Engineering a Nanobody Against a GCN5-Related N-Acetyltransferase

A surface that mixes hydrocarbon side chains with charged and polar groups poses a double problem: a binder must shield the first from water while leaving the second with hydrogen-bond partners. The site on the GCN5-related N-acetyltransferase of Terriglobus saanensis was such a surface, assembled from strands, helices and loops.

Target sequence: MIRRAVLGDIEAMRELATEAKEAPHWLEADYRALVEVGVSGVAEIEGVLAGFICGRVLLPGLEAELESIVVAKKYRRQGVGKALSDWLLHAIAAKEVRLEVRESNAAARSMYRAMGFEDVGLRRGYYSQPVEDAILMLRTDVSR

Starting nanobody: EVQLVESGGGLVQAGGSLRLSCVASGIISDDDVLAWYRQPPGNERDWVATIGDKVTLYADSVKGRFTVSRDNAKNTLYLQMNSLEPEDTATYYCWDDDRNIWGQGTLVTVSS

A model of the two together, with the target as the first chain:
């Protein structure tokens, strides 16, 4: 099941992020803000956290950002990442959603394109370890 | 070239049930990630359910009422919809994640 994250999920979310070398090393306070003020969801399978997604509302109903998505190694390639992303898009209900992704991350970029995200820019040297450019992507909600 | 064809949509009264089918023109297996989406009139397409090898996920709005399953021998994905509500009115699409393809959709209308 995918559900809204609650404060009790933060410990498991941090553990998943620690195991993902690409995940940000956020403080507990950062997770609290994203859970309490942002829009964050968790994928729970048989009582175990299979992944999470965090989003931030910039302008309610208008602009948002996808901040992070982490899927446990055991559950990768099972559709968890796409389901979390689609859940976020529905829950956040913004006209525009933005994200950054490593240029080399072909799998994530392909997934985001299938969701309606398009490349809109590039930020040179945005990532480290290794240094890599970020592709900036934007999705616009086109109702009717 | 793989194609997906949905069927089983129609008009049903609130509280009723429908079973949607999505037949693939190619072979599907447990390794394939398949999903159902729906598009309510005048709204964007929303995720409903996903089925992978060891994973089945549902959106909050359908939990406990909808069940996704597959019959690989028939190359078919199913969506069993119970306790239908007027808010479930939508065109339902199946999705193949690995091939990035959509079906044409089947309309479900739930009347009160």
């Amino acid at each position: 099941m995918i559900r809204r994250a609650v404060l009790g999920d933060i410990e498991a979310m941090r553990e998943l992020a620690t195991e993902a070398k690409e995940a940000p090393h956020w403080l507990e306070a950062d997770y609290r803000a994203l859970v309490e003020v942002g829009v964050s969801g968790v994928a729970e399978i048989e009582g175990v956290l299979a992944g999470f997604i965090c989003g931030r509302v910039l302008l309610p109903g208008l602009e948002a950002e996808l901040e992070s998505i982490v899927v446990a190694k055991k559950y990768r390639r099972q559709g968890v990442g796409k389901a979390l992303s689609d859940w976020l898009l529905h829950a956040i209900a913004a006209k525009e959603v933005r994200l950054e992704v490593r240029e080399s991350n072909a799998a994530a970029r392909s997934m985001y394109r299938a969701m309606g995200f398009e490349d809109v820019g590039l930020r040179r040297g945005y990532y480290s370890q290794p240094v890599e450019d970020a592709i900036l992507m934007l999705r616009t909600d086109v109702s009717r | 070239e793989v194609q997906l064809v949905e069927s089983g949509g129609g008009l049903v009264q609130a509280g009723g049930s429908l079973r949607l089918s999505c037949v693939a023109s190619g072979i599907i297996s447990d390794d394939d990630v398949l999903a159902w989406y729906r598009q309510p009139p005048g709204n964007e397409r929303d995720w409903v359910a996903t089925i992978g090898d060891k994973v089945t996920l549902y959106a909050d709005s359908v939990k406990g009422r909808f069940t996704v399953s597959r019959d690989n021998a028939k190359n078919t994905l199913y969506l069993q919809m119970n306790s239908l509500e007027p808010e479930d009115t939508a065109t339902y699409y199946c999705w193949d994640d690995d091939r990035n393809i959509w079906g044409q959709g089947t309309l479900v209308t739930v009347s009160s």

Residues were numbered sequentially along each chain, not by an antibody scheme. All structures and binding changes were computed, and none was checked by measurement.

In the starting model, nanobody CDR2 lay against target I2, I45, Y75, Q78 and V80, while framework residues met the helix bearing target K82, D86 and H90. Each mutant was made from, and compared with, the best design so far, called the incumbent.

1. The CDR2 substitution A59W improved predicted binding. Alanine had made no lasting contact, whereas the indole rested against target H90, a pairing of flat rings that plausibly buried more surface. Nearby, nanobody D60 gained contact with target M1 and a main-chain hydrogen bond to target I2, while nanobody L57 lost touch with both. W59 was carried forward.

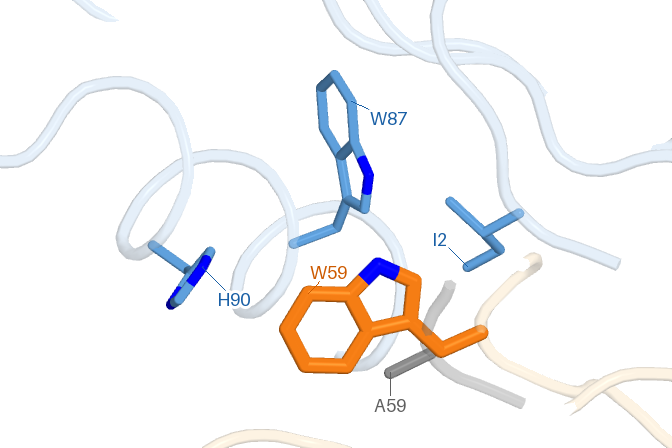
A59W is shown with target I2, W87 and H90, with the old side chain gray, the new one orange and the target residues blue. In every panel, a dashed line is a polar contact in that particular model; the text counts only contacts that most of the models share.

2. With G52V/W59A, predicted binding was much weaker, and the incumbent stood. Nanobody G52 had grazed target Q78 and W59 had met target H90, but the mutant could not be placed reliably. Because it amounted to the starting design plus G52V, the lost placement suggested that valine did not fit the space or backbone shape at position 52.

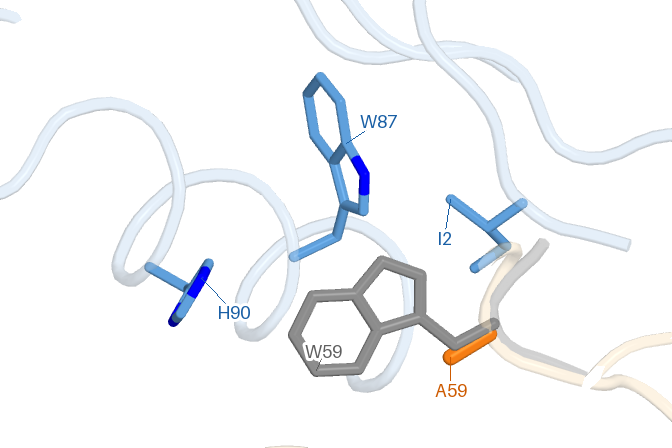
W59A is shown with target I2, W87 and H90, with the mutant superimposed on the earlier design's pose.

3. V55W, in CDR2, was predicted to be severely damaging and was discarded. Valine had nestled against target I45, Y75 and Q78, with a backbone hydrogen bond to the last. No dependable binding geometry emerged for tryptophan, whose ring system was probably too large for this niche.

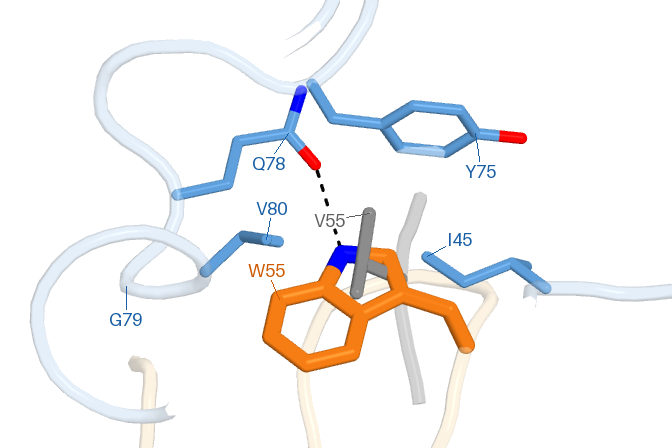
V55W is shown among target I45, Y75, Q78, G79 and V80.

4. The CDR2 pair D53E/K54I was predicted to stabilize the complex. Nanobody D53 had only brushed target Q78, but E53 formed a backbone hydrogen bond with it. Isoleucine kept the backbone bond that lysine had made to target Q78 and added packing against target K74, Y75 and Q78. Replacing a positive charge with hydrocarbon beside a lysine and an aromatic ring may have helped, although neither substitution was tested alone. Both were retained.

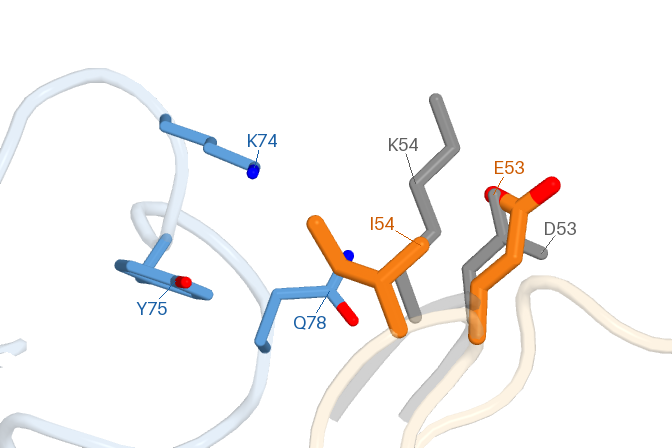
D53E/K54I is shown beside target K74, Y75 and Q78.

5. L57W, also in CDR2, sharply reduced predicted binding. Leucine had covered the nonpolar side chains of target M1, I45 and V80, whereas the mutant had no convincing docked arrangement. Since both residues are hydrophobic, size or shape was the likely difficulty, and L57 stayed.

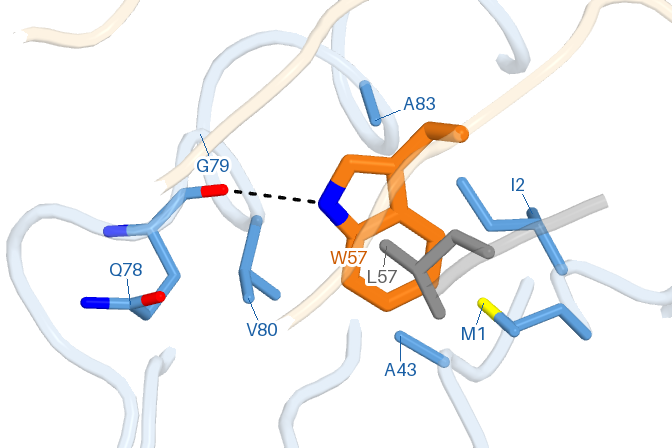
L57W is shown with target residues including M1, I2, A43 and V80.

6. Predicted binding was stronger with Y58S/N100F. In CDR2, serine preserved the main-chain hydrogen bond that tyrosine had made with target I2. In CDR3, asparagine had lacked a steady partner, but phenylalanine reached target S110 and A114, small helical residues that can leave room for a ring. Nanobody L57 also gained target A43. The new aromatic contact offered a plausible explanation, but the effects were not separated, and both substitutions entered the incumbent.

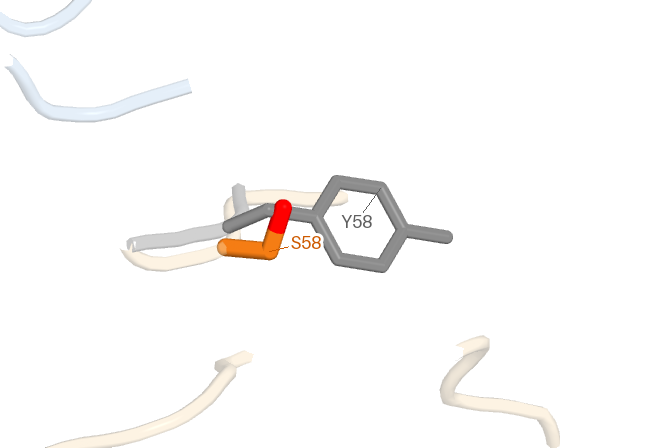
Y58S is shown alone, with no target residue close enough to be drawn.

7. T50V/D97W was predicted to destabilize the complex greatly and was dropped. T50 in CDR2 had skimmed target Q78, G79 and A83, and D97 in CDR3 had lightly touched target G79 and K82. The mutant gave no trustworthy placement, so loss of the hydroxyl could not be distinguished from the exchange of a carboxylate for a bulky ring.

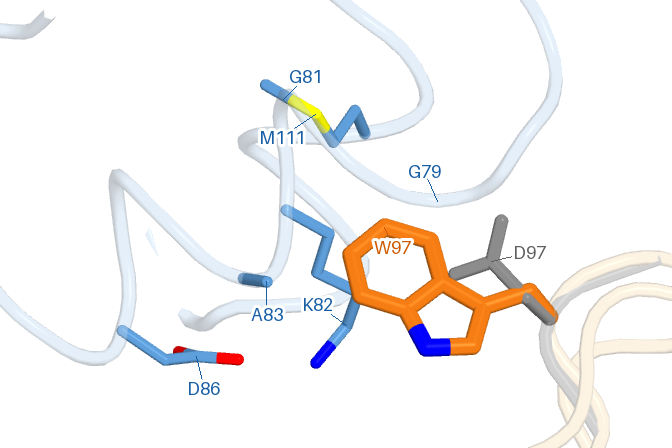
D97W is overlaid on the earlier design's pose, near target residues including G79, K82, D86 and M111.

8. For V33T/D97Y, predicted binding was greatly reduced, leaving the incumbent in place. Threonine in CDR1 contacted target Q78 as valine had, and tyrosine lay more fully against target G79 and K82 than aspartate had. These contacts did not explain the result, although removing a negative charge near target K82 may have contributed.

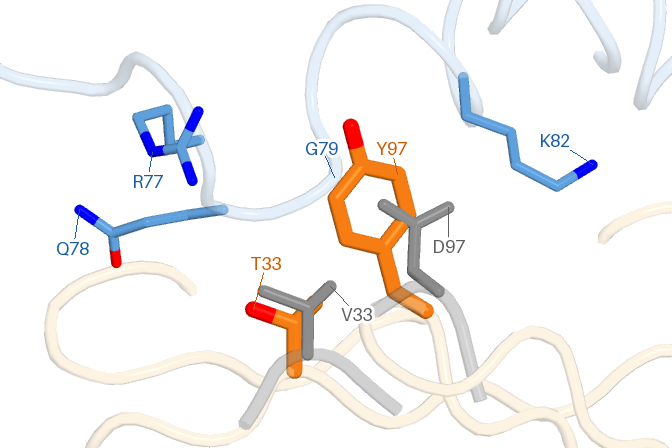
V33T/D97Y is shown with target R77, Q78, G79 and K82.

9. V33P was predicted to be advantageous and was adopted. Proline, like valine, leaned against target Q78. Elsewhere, nanobody T50 settled against target G79 and nanobody F100 gained target M111. Because proline restricts the backbone, it may have held CDR1 in a shape that seated the neighboring loops better.

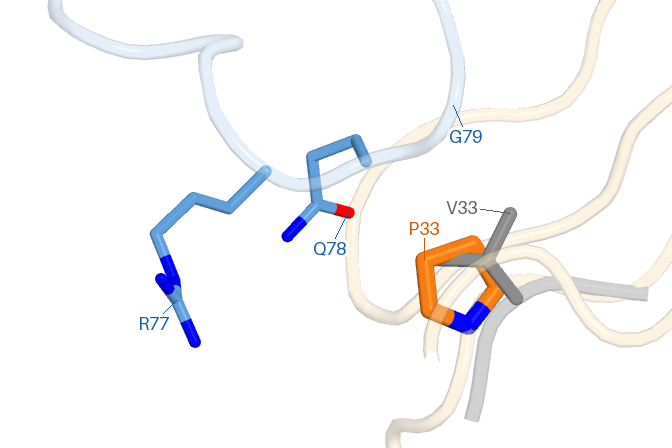
V33P is shown beside target R77, Q78 and G79.

10. P33D/V55F made predicted binding far weaker and was rejected. Proline had contacted target Q78, and valine had fitted among target I45, Y75, Q78 and V80; no reliable complex was obtained with their replacements. Crowding by phenylalanine would agree with V55W, but the new charge in CDR1 could also have mattered.

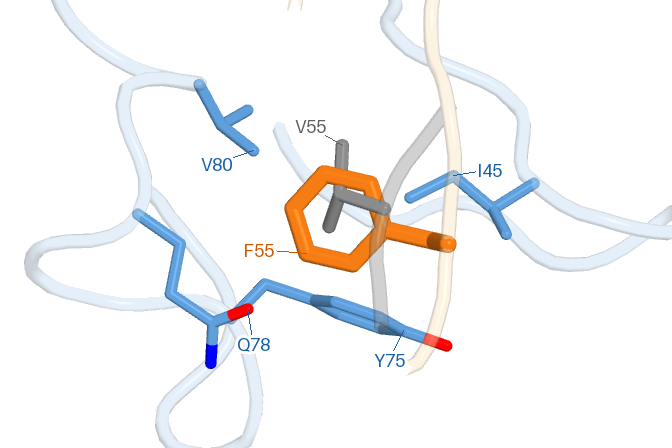
V55F is shown among target I45, Y75, Q78 and V80.

11. The CDR2 combination T50V/S58V was predicted to be highly damaging. Nanobody position 50 still met target G79, but position 58 lost its main-chain hydrogen bond to target I2. Nanobody L57 also parted from target A43 and V80, and nanobody D46 lost its packing against target H90. New contacts with target K82 and W87 apparently did not compensate. Neither substitution could be blamed alone, and neither was kept.

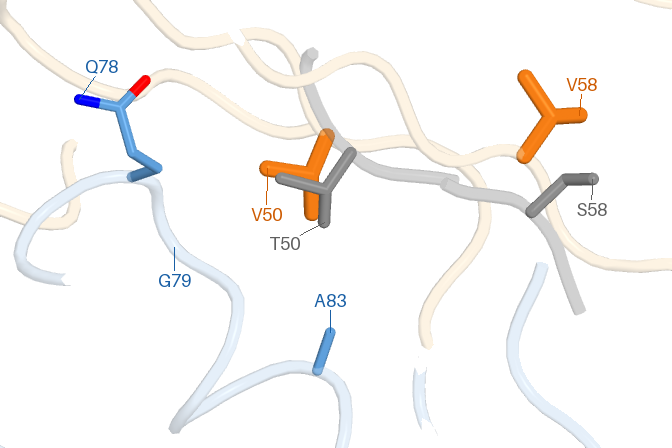
T50V/S58V is shown with target Q78, G79 and A83.

12. P33V/W59A, which restored the starting residues at both positions, was predicted to destabilize the complex markedly. Valine maintained contact with target Q78, but alanine gave up target H90 and merely grazed target I2, while nanobody F100 lost target M111. This agreed with the separate gains from P33 and W59, which both remained.

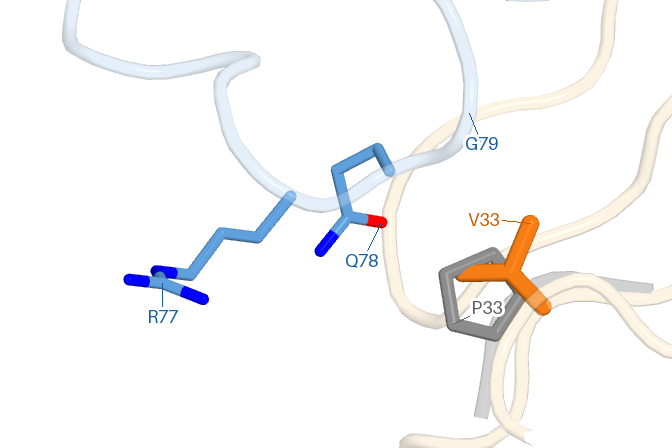
P33V is shown next to target R77, Q78 and G79.

13. Predicted binding fell steeply with V55P, so valine was retained. Its contacts with target I45, Y75, Q78 and V80 gave way to an uncertain binding geometry. Bulk was an unlikely cause here; proline more probably distorted CDR2 or removed a useful backbone NH.

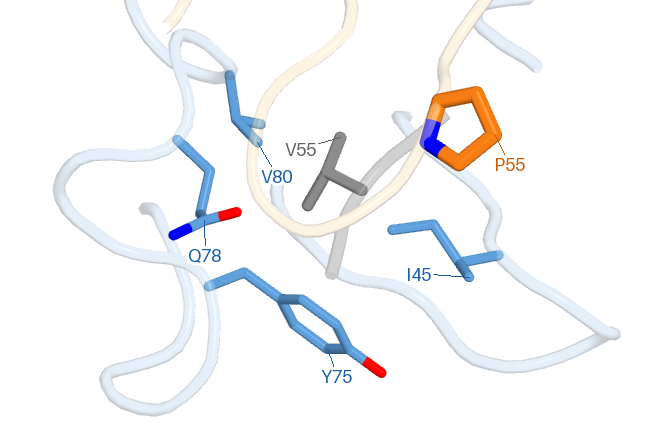
V55P is superimposed on the earlier design's pose, with target I45, Y75, Q78 and V80.

14. L57P/S58D was predicted to weaken binding severely and was set aside. Leucine had spanned target M1, I2, A43, I45 and V80, while serine had paired with the backbone of target I2. The mutant could not be positioned with confidence. Proline may have disrupted both the packing and the adjacent pairing, though a contribution from aspartate could not be excluded.

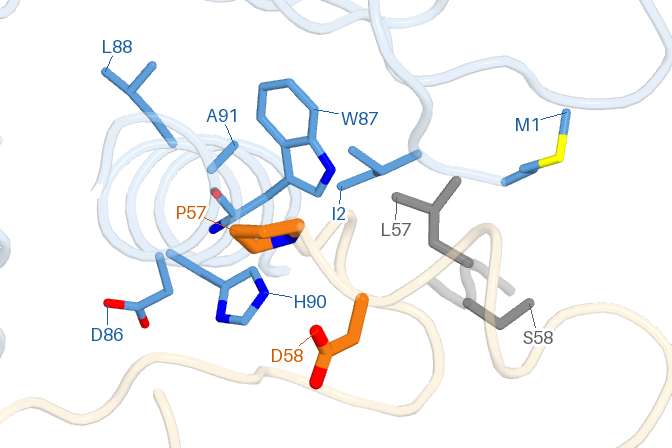
L57P/S58D is overlaid on the earlier design's pose, with target residues including M1, I2, W87 and H90.

15. With P33Y, predicted binding was much reduced, and the incumbent was unchanged. Proline had sat against target Q78, but the tyrosine mutant found no well-defined placement. Added bulk, lost backbone restraint or both may have been responsible.

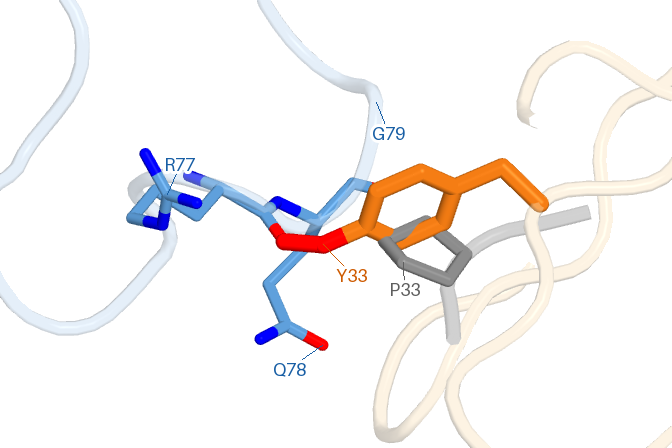
P33Y is shown with target R77, Q78 and G79.

The best design was mutant 9, carrying V33P/D53E/K54I/Y58S/A59W/N100F. Its predicted binding was far stronger than that of the starting nanobody, and its interface was modelled with confidence.

Final nanobody: EVQLVESGGGLVQAGGSLRLSCVASGIISDDDPLAWYRQPPGNERDWVATIGEIVTLSWDSVKGRFTVSRDNAKNTLYLQMNSLEPEDTATYYCWDDDRFIWGQGTLVTVSS

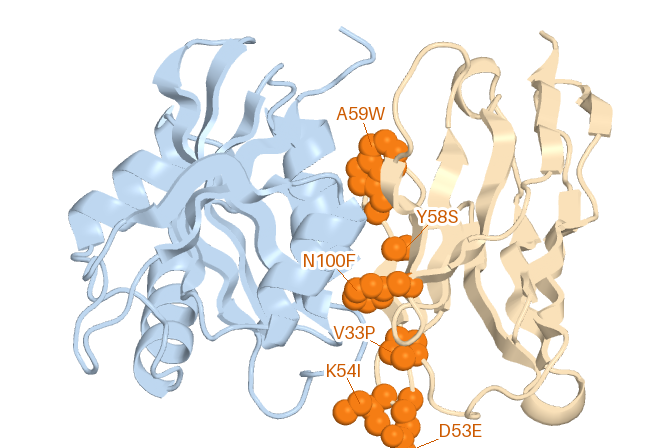
The whole final complex is shown with the target pale blue, the nanobody pale orange and the side chains that differ from the start as orange spheres.

Taken together, the predictions favored a CDR2 with aliphatic side chains of moderate size: I54 beside target K74 and Y75, and V55 and L57 over the patch around target I45 and V80. Backbone hydrogen bonds flanked this core, from nanobody E53 and I54 to target Q78 and from nanobody S58 and D60 to target I2. Compact proline was preferred at nanobody position 33. Aromatic rings suited the margins, with W59 at target H90 and, introduced alongside S58, F100 at target S110, M111 and A114. The unvaried nanobody framework supplied hydrogen bonds from Y37 to target K82 and D86, packing from W47 against target I2 and A83, and a salt bridge from E44 to target R139.

The predictions disfavored large aromatic residues at nanobody positions 33, 55 and 57, proline at 55 and probably valine at 52. Valine at 50, proline at 57, valine or aspartate at 58, threonine or aspartate at 33, and aromatic residues at 97 also appeared best avoided, although each was seen only alongside another substitution.